The target is a DUF4439 domain-containing protein from Nocardioides, possibly a single domain of the full protein. Its binding site is a helical surface where small and nonpolar side chains lie among charged and polar ones. The binder is a 126-residue nanobody, numbered sequentially along its chain rather than by an antibody scheme.

Target sequence: MSTSASQVEALQDTLAAEHAAVQLLGAFGGALSATADPGLHLLLVARHRRHRERREFLTVTLRGLGETPVPAAAAYALPDDLGDPVVVREEGARTEDRCLQRYATLVAASTAELRAWAIEALAESAGALVSWGNPPTAFPGAPELQD

Starting binder: QVQLVESGGGLVQAGGSLRLSCAASGRTSDIFIMGWFRQAQGKEREFVATILVSDGDTYYTNSVKGRFTISRDDATNTVYLQMNSLKPEDTAIYYCAAFVRYRSGGRKPVHVSSYWGQGTQVTVSS

Predicted starting complex, target first:
Amino acid sequence: MSTSASQVEALQDTLAAEHAAVQLLGAFGGALSATADPGLHLLLVARHRRHRERREFLTVTLRGLGETPVPAAAAYALPDDLGDPVVVREEGARTEDRCLQRYATLVAASTAELRAWAIEALAESAGALVSWGNPPTAFPGAPELQD
Amino acid sequence: QVQLVESGGGLVQAGGSLRLSCAASGRTSDIFIMGWFRQAQGKEREFVATILVSDGDTYYTNSVKGRFTISRDDATNTVYLQMNSLKPEDTAIYYCAAFVRYRSGGRKPVHVSSYWGQGTQVTVSS
Repeated sequence: MSTSASQVEALQDTLAAEHAAVQLLGAFGGALSATADPGLHLLLVARHRRHRERREFLTVTLRGLGETPVPAAAAYALPDDLGDPVVVREEGARTEDRCLQRYATLVAASTAELRAWAIEALAESAGALVSWGNPPTAFPGAPELQD
Repeated sequence: QVQLVESGGGLVQAGGSLRLSCAASGRTSDIFIMGWFRQAQGKEREFVATILVSDGDTYYTNSVKGRFTISRDDATNTVYLQMNSLKPEDTAIYYCAAFVRYRSGGRKPVHVSSYWGQGTQVTVSS
């Protein structure tokens, strides 16, 4: 029972992060030139689709548990330079990192098939961070950030 | 704060086997997941297998289930990927990854960082 409540909270927090990801990547997809930046545009399209798929899965899962899925926010802050590939890479990486953090919590709060799904999503977002060009806090041989 | 050293890649004929190793060193006590990813030419890096440090549970992408086995030696913080019945579509650079949860020394919340090895090439010829 307490595991179920913790699981529901983690699902809702993850869905909120995916709502933001879908909105942000959609905005960049509309602004970034596919001709000028074809590789980055392909990444945007692929990641936007995956975040939409995750959003749908989380929504269905919450409804299956008898919960009301959290709605997307009325508005999301967007940077001024939506077509700038540097901004797109930075914000794409931030989006993946926010989702990665939510999936790490969901892994801890879930078991069985949901945990398996959450591990795949966490791993996928970690791989996507590499694709966005914002490496983790350390590369092999790089100094580690101390807290 | 975590360094990963990979070994075991190479060229092998279809149907063959390889065993990859990844030794973790440094501040390893906060590792909560270790695993293997791969990146084929022209594709995004994809999850292959992970193991949870807390309970030893393992997770695999569908295309490798029944052929690949991830395991971990707690004493050495080394993970292994036993790859059997290799197919040409398994050809990729294989990366070891560790996911670490840090509690900030200040009032910041828990943060997850990922650490990666340099990768090892696995090539499966037909």

At the start, the binder's CDR2 gathers around target Arg115 and Ile119, while CDR3 reaches Leu100, Gln101, Leu122 and Ala126. Framework residues cover target Glu120, Ala123, Ala126 and Val130. Each step makes one mutation in the parent, the best design so far. All structures and binding effects here are predictions from modelled interfaces, not measurements.

## Step 1: Leu52Lys

With Leu52Lys, the binder is predicted to grip the target far worse. In the parent, this CDR2 leucine lies against target Arg115 and Ile119; with lysine, no reliable binding pose emerges. Replacing a nonpolar contact with a positive charge beside the arginine is a likely cause.

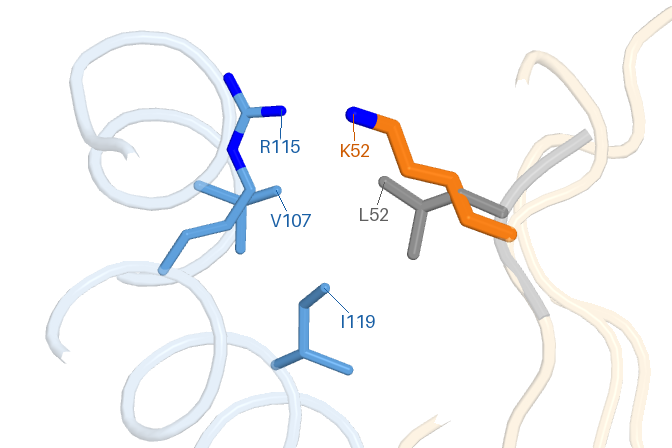
Leu52Lys with target Val107, Arg115 and Ile119, showing the old side chain in gray, the new in orange and target residues in blue. These views use one predicted model apiece and draw its polar contacts as dashes; the text counts only contacts that most of the models share.

## Step 2: His111Tyr

Predicted binding, given His111Tyr, drops. The CDR3 histidine only grazes target Asp97 and Gln101, and tyrosine grazes Gln101 alone. The larger ring gains nothing, though such faint contacts hardly explain the loss.

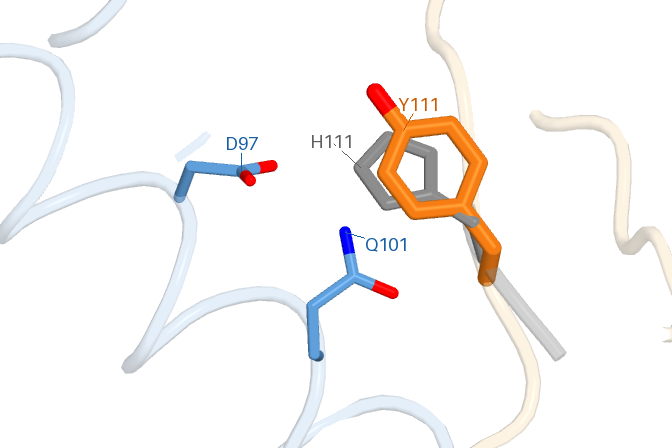
His111Tyr near target Asp97 and Gln101, with the old binder laid onto the new pose.

## Step 3: Tyr59Trp

If Tyr59Trp is introduced, binding is expected to weaken. The CDR2 tyrosine rests against target Arg115, Ala116 and Ile119. Tryptophan keeps Ala116 and Ile119 but leaves Arg115, and the pose shifts, suggesting that the bulkier ring fits poorly beside the arginine.

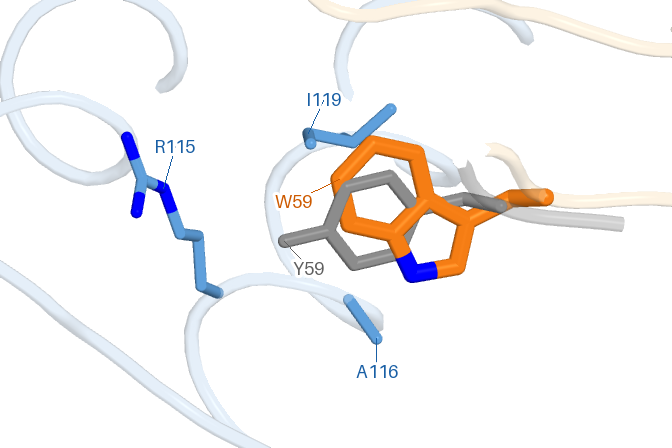
Tyr59Trp with target Arg115, Ala116 and Ile119.

## Step 4: Ile31Leu

Next comes Ile31Leu, which helps predicted binding. Neither side chain at this CDR1 position makes lasting contact with the target, but the neighboring binder residue Phe32 now settles against target Val107. Moving the side-chain branch away from the backbone may let the loop present that ring better. Leu31 is carried forward.

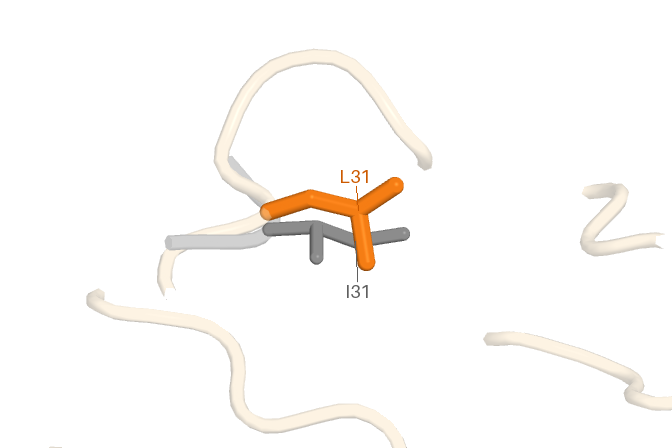
Ile31Leu, with the old binder laid onto the new pose and no target residue close enough to draw.

## Step 5: His111Arg

His111Arg seems to leave predicted affinity intact. Histidine brushes target Gln101 in this parent, whereas arginine forms a salt bridge with target Asp97. At the edge of the site, that pairing may only repay the cost of shedding water and immobilizing a long side chain. His111 stays.

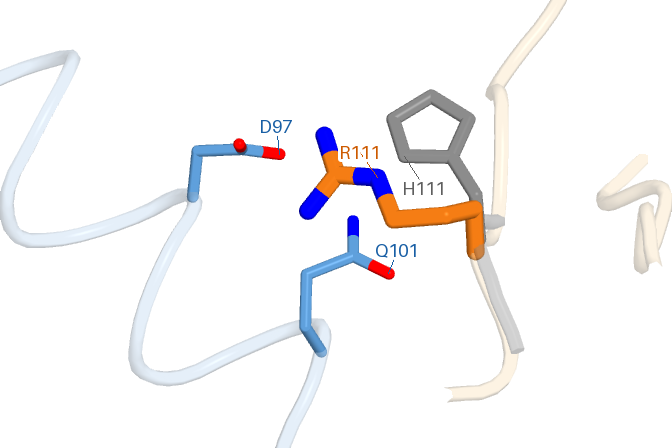
His111Arg with target Asp97 and Gln101.

## Step 6: Phe32Val

With Phe32Val, the modelled binder holds the target much less firmly. Phenylalanine covers target Ala104 and Val107, while valine keeps no stable contact. The pose moves, and binder Phe99 loses target Leu122. Valine is nonpolar but probably too short to reach this patch.

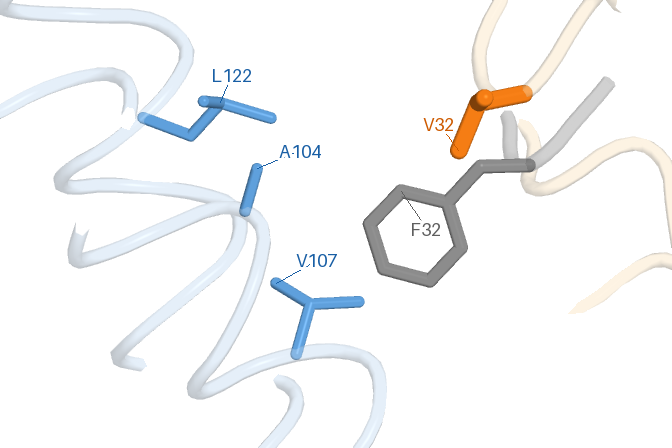
Phe32Val with target Ala104, Val107 and Leu122.

## Step 7: Val112Asn

With Val112Asn, the binder's computed grip is far worse. The CDR3 valine nestles against target Leu100 and Ala104, and its backbone hydrogen-bonds to Gln101. Asparagine loses all of this, and the pose shifts. Since it still has the same backbone groups, a nonpolar side chain is probably what holds them in position.

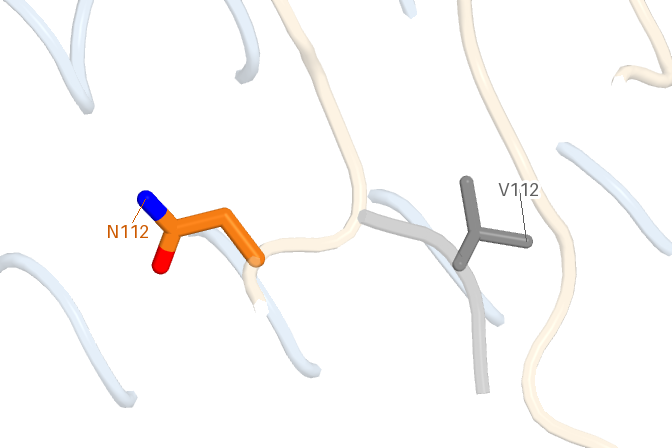
Val112Asn, with the old binder laid onto the new pose and no target residue close enough to draw.

## Step 8: Asp57Glu

Predicted binding, given Asp57Glu, stays level. The CDR2 aspartate, salt-bridged to target Arg115 in the starting design, only skims it in this parent. The longer glutamate forms the bridge again, perhaps adding little because binder Asp55 already pairs with that arginine. Asp57 stays.

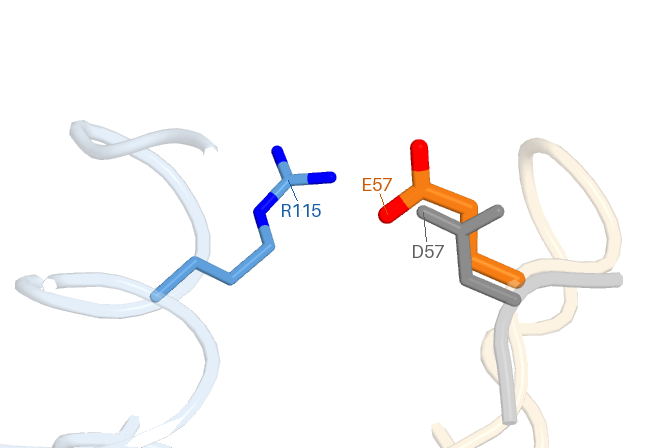
Asp57Glu with target Arg115.

## Step 9: Phe32Leu

If Phe32Leu is introduced, binding is predicted to weaken. Where phenylalanine sits against target Ala104 and Val107, leucine makes only glancing contact with Ala104. The penalty is smaller than with valine, consistent with a longer nonpolar side chain replacing part of the ring's reach.

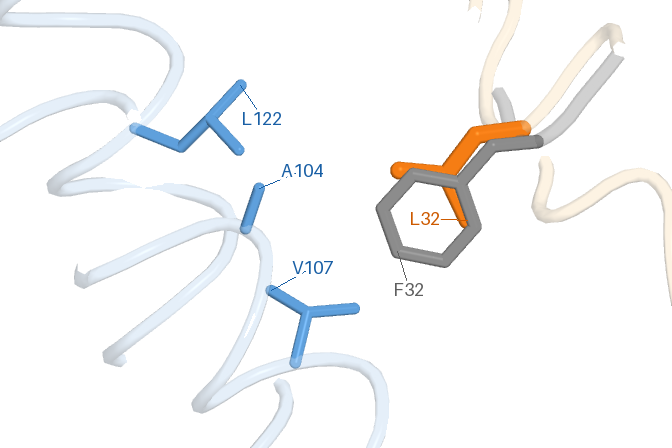
Phe32Leu with target Ala104, Val107 and Leu122.

## Step 10: Asp55Glu

Consider Asp55Glu, which makes little difference to predicted binding. Either acid at this CDR2 position forms a salt bridge with target Arg115, although the pose shifts with glutamate. The pairing appears to tolerate the extra length, and Asp55 stays.

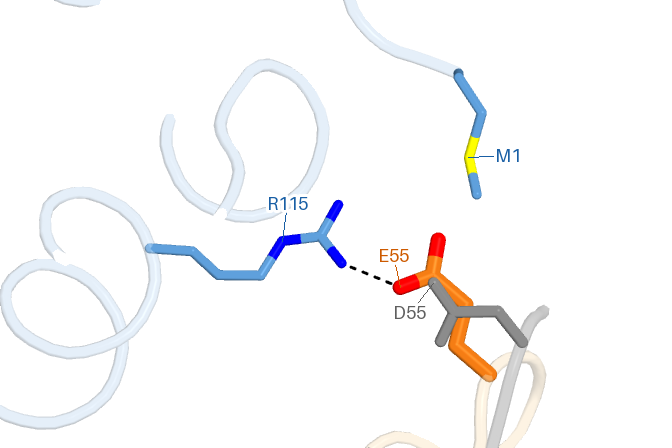
Asp55Glu with target Met1 and Arg115.

## Step 11: Phe32Ser

Phe32Ser seems to diminish predicted affinity sharply. The ring's contacts with target Ala104 and Val107 vanish, and the small, polar serine finds no lasting replacement. Together with valine and leucine, this suggests that the patch needs a large hydrophobic side chain.

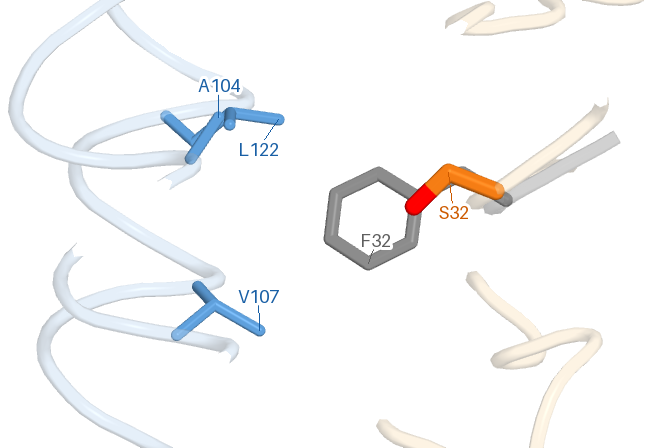
Phe32Ser with target Ala104, Val107 and Leu122.

## Step 12: Arg101Trp

With Arg101Trp, the modelled binder holds the target more firmly. The CDR3 arginine only grazes target Ala108, whereas tryptophan lies against target Ala104. Alanines leave a shallow, nonpolar surface on a helix, which plausibly suits a broad ring better than a flexible, charged chain. Trp101 joins Leu31 in the parent.

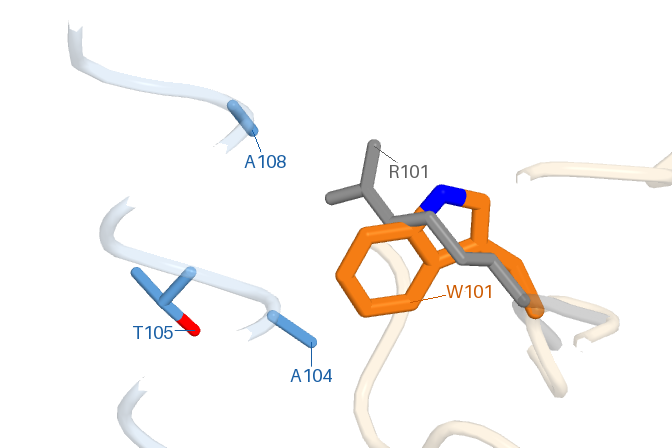
Arg101Trp with target Ala104, Thr105 and Ala108.

## Step 13: Lys108Arg

With Lys108Arg, the binder is expected to grip the target about the same. Neither residue at this CDR3 position engages the target consistently, and the charge is conserved. The pose shifts and binder Ile33 slips off target Ile119, at no evident net cost. Lys108 stays.

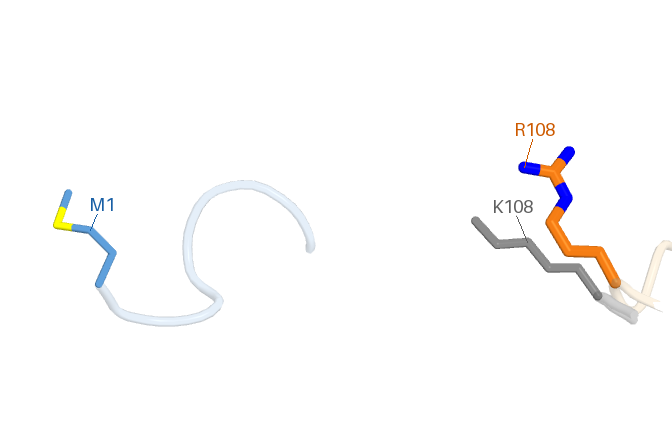
Lys108Arg with target Met1.

## Step 14: Phe99Tyr

Computed binding, given Phe99Tyr, drops. Both rings at this CDR3 position contact target Leu122 and Ala126, but the pose shifts, and binder Leu52 gains contact with target Ile119 as binder Ile33 loses it. The contacts give no clear cause, though the added hydroxyl may be awkward to accommodate on this nonpolar surface.

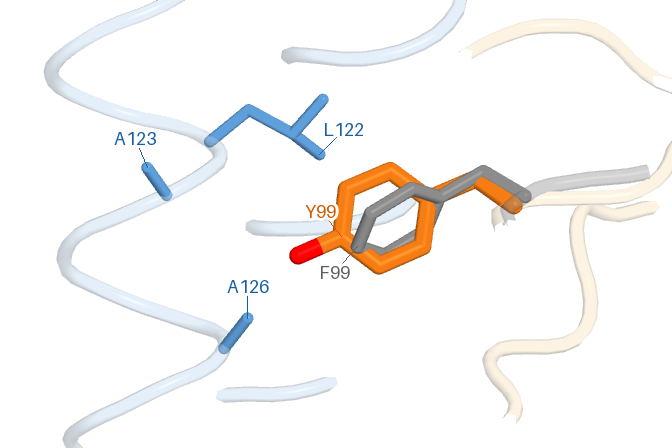
Phe99Tyr with target Leu122, Ala123 and Ala126.

## Step 15: Thr50Phe

If Thr50Phe is introduced, binding is predicted to improve. The CDR2 threonine scarcely reaches target Ile119 in this parent, while phenylalanine spans Ile119 and Ala123. The pose adjusts: binder Tyr59 gains a hydrogen bond to target Arg115, and binder Ile33 loses its packing against Ile119. The ring probably fills nonpolar space that threonine leaves open, and the new hydrogen bond may contribute. Phe50 is carried forward.

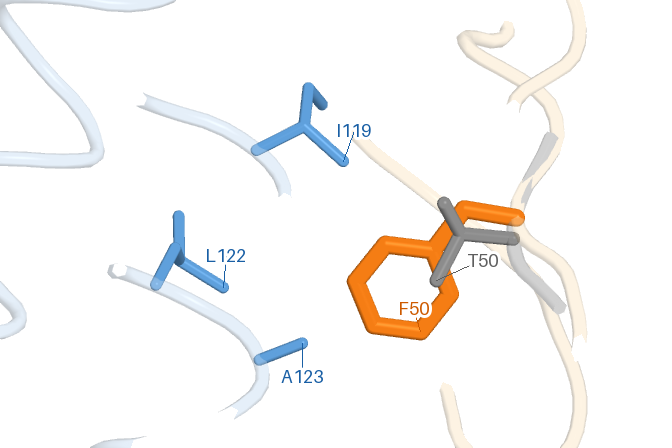
Thr50Phe with target Ile119, Leu122 and Ala123.

## Step 16: Ile33Phe

Now take Ile33Phe, which hurts predicted binding. The CDR1 isoleucine lightly touches target Ile119 and Leu122, and phenylalanine presses more fully against Leu122. However, the pose shifts, binder Phe50 loses Ile119, and binder Tyr59 loses its hydrogen bond to target Arg115. Another ring here seems to crowd the interface, costing more than it adds.

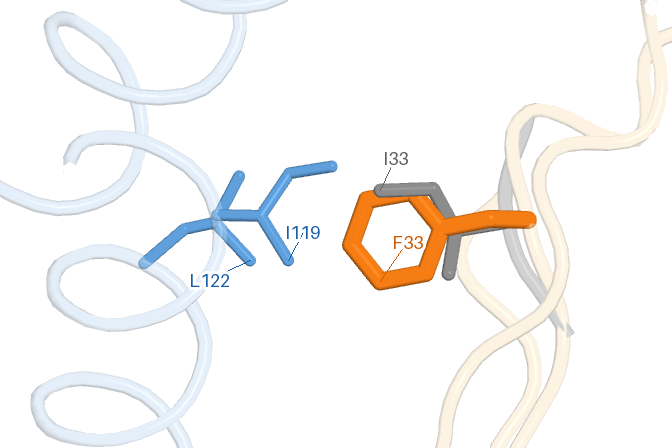
Ile33Phe with target Ile119 and Leu122.

## Step 17: Val112Leu

Val112Leu seems to leave computed affinity intact. Leucine gives up valine's contact with target Ala104 and the pose shifts, but the backbone hydrogen bond to target Gln101 survives. Set beside the asparagine result, this suggests that nonpolar character and that bond matter more than exact shape. Val112 stays.

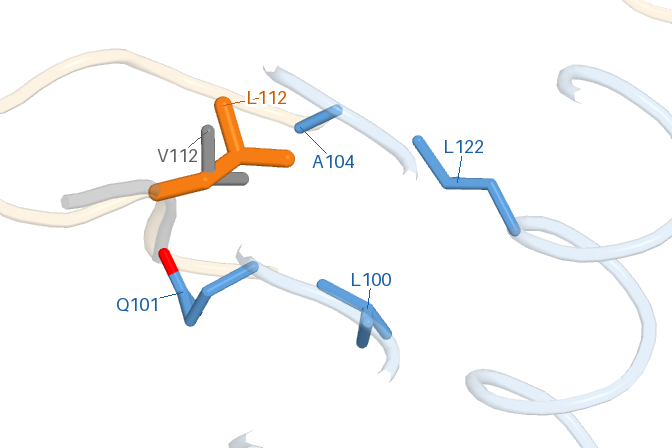
Val112Leu with target Leu100, Gln101, Ala104 and Leu122, with the old binder laid onto the new pose.

## The resulting design

The best design, from step 15, combines Ile31Leu, Arg101Trp and Thr50Phe. It is predicted to bind far better than the starting nanobody, and its interface is modelled with confidence.

Final binder: QVQLVESGGGLVQAGGSLRLSCAASGRTSDLFIMGWFRQAQGKEREFVAFILVSDGDTYYTNSVKGRFTISRDDATNTVYLQMNSLKPEDTAIYYCAAFVWYRSGGRKPVHVSSYWGQGTQVTVSS

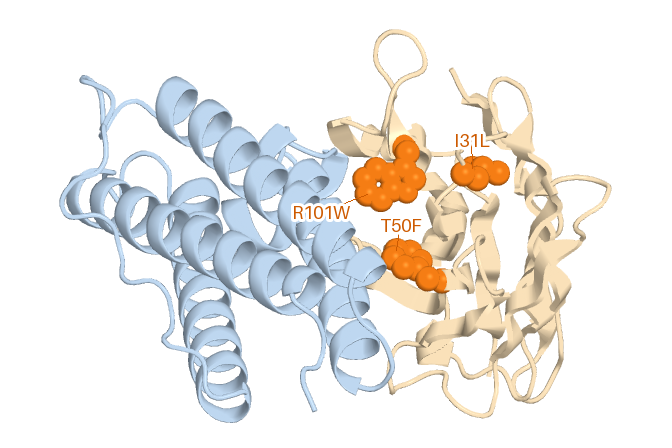
The final complex, with the target in pale blue, the binder in pale orange and the side chains that differ from the start as orange spheres.

## What this target wants

The predictions favor aromatic rings over the target's nonpolar helical surface. Binder Phe32 covers Ala104 and Val107, Trp101 adds to the cover on Ala104, Phe50 spans Ile119 and Ala123, and Phe99 meets Leu122 and Ala126. Leucine is preferred to isoleucine at binder position 31, apparently through its effect on Phe32. Framework residues Phe37, Arg45, Phe47 and Trp116 extend the interface across target Glu120, Ala123, Ala126 and Val130, though their importance is untested.

Around target Arg115, the models favor the binder's nonpolar Leu52 and hydrogen-bonding Tyr59, with aspartate or glutamate serving about equally at 55 and 57. At binder position 112, valine or leucine preserves the backbone hydrogen bond to target Gln101.

The largest predicted losses come from lysine at binder position 52, a small side chain at 32 and asparagine at 112. Leucine at 32 also falls short, as do the bulkier Phe33, Trp59, Tyr99 and Tyr111, and the salt bridges gained at 57 and 111 bring no clear benefit. Added bulk is favored where it covers open nonpolar surface while keeping the contacts around Arg115 in place.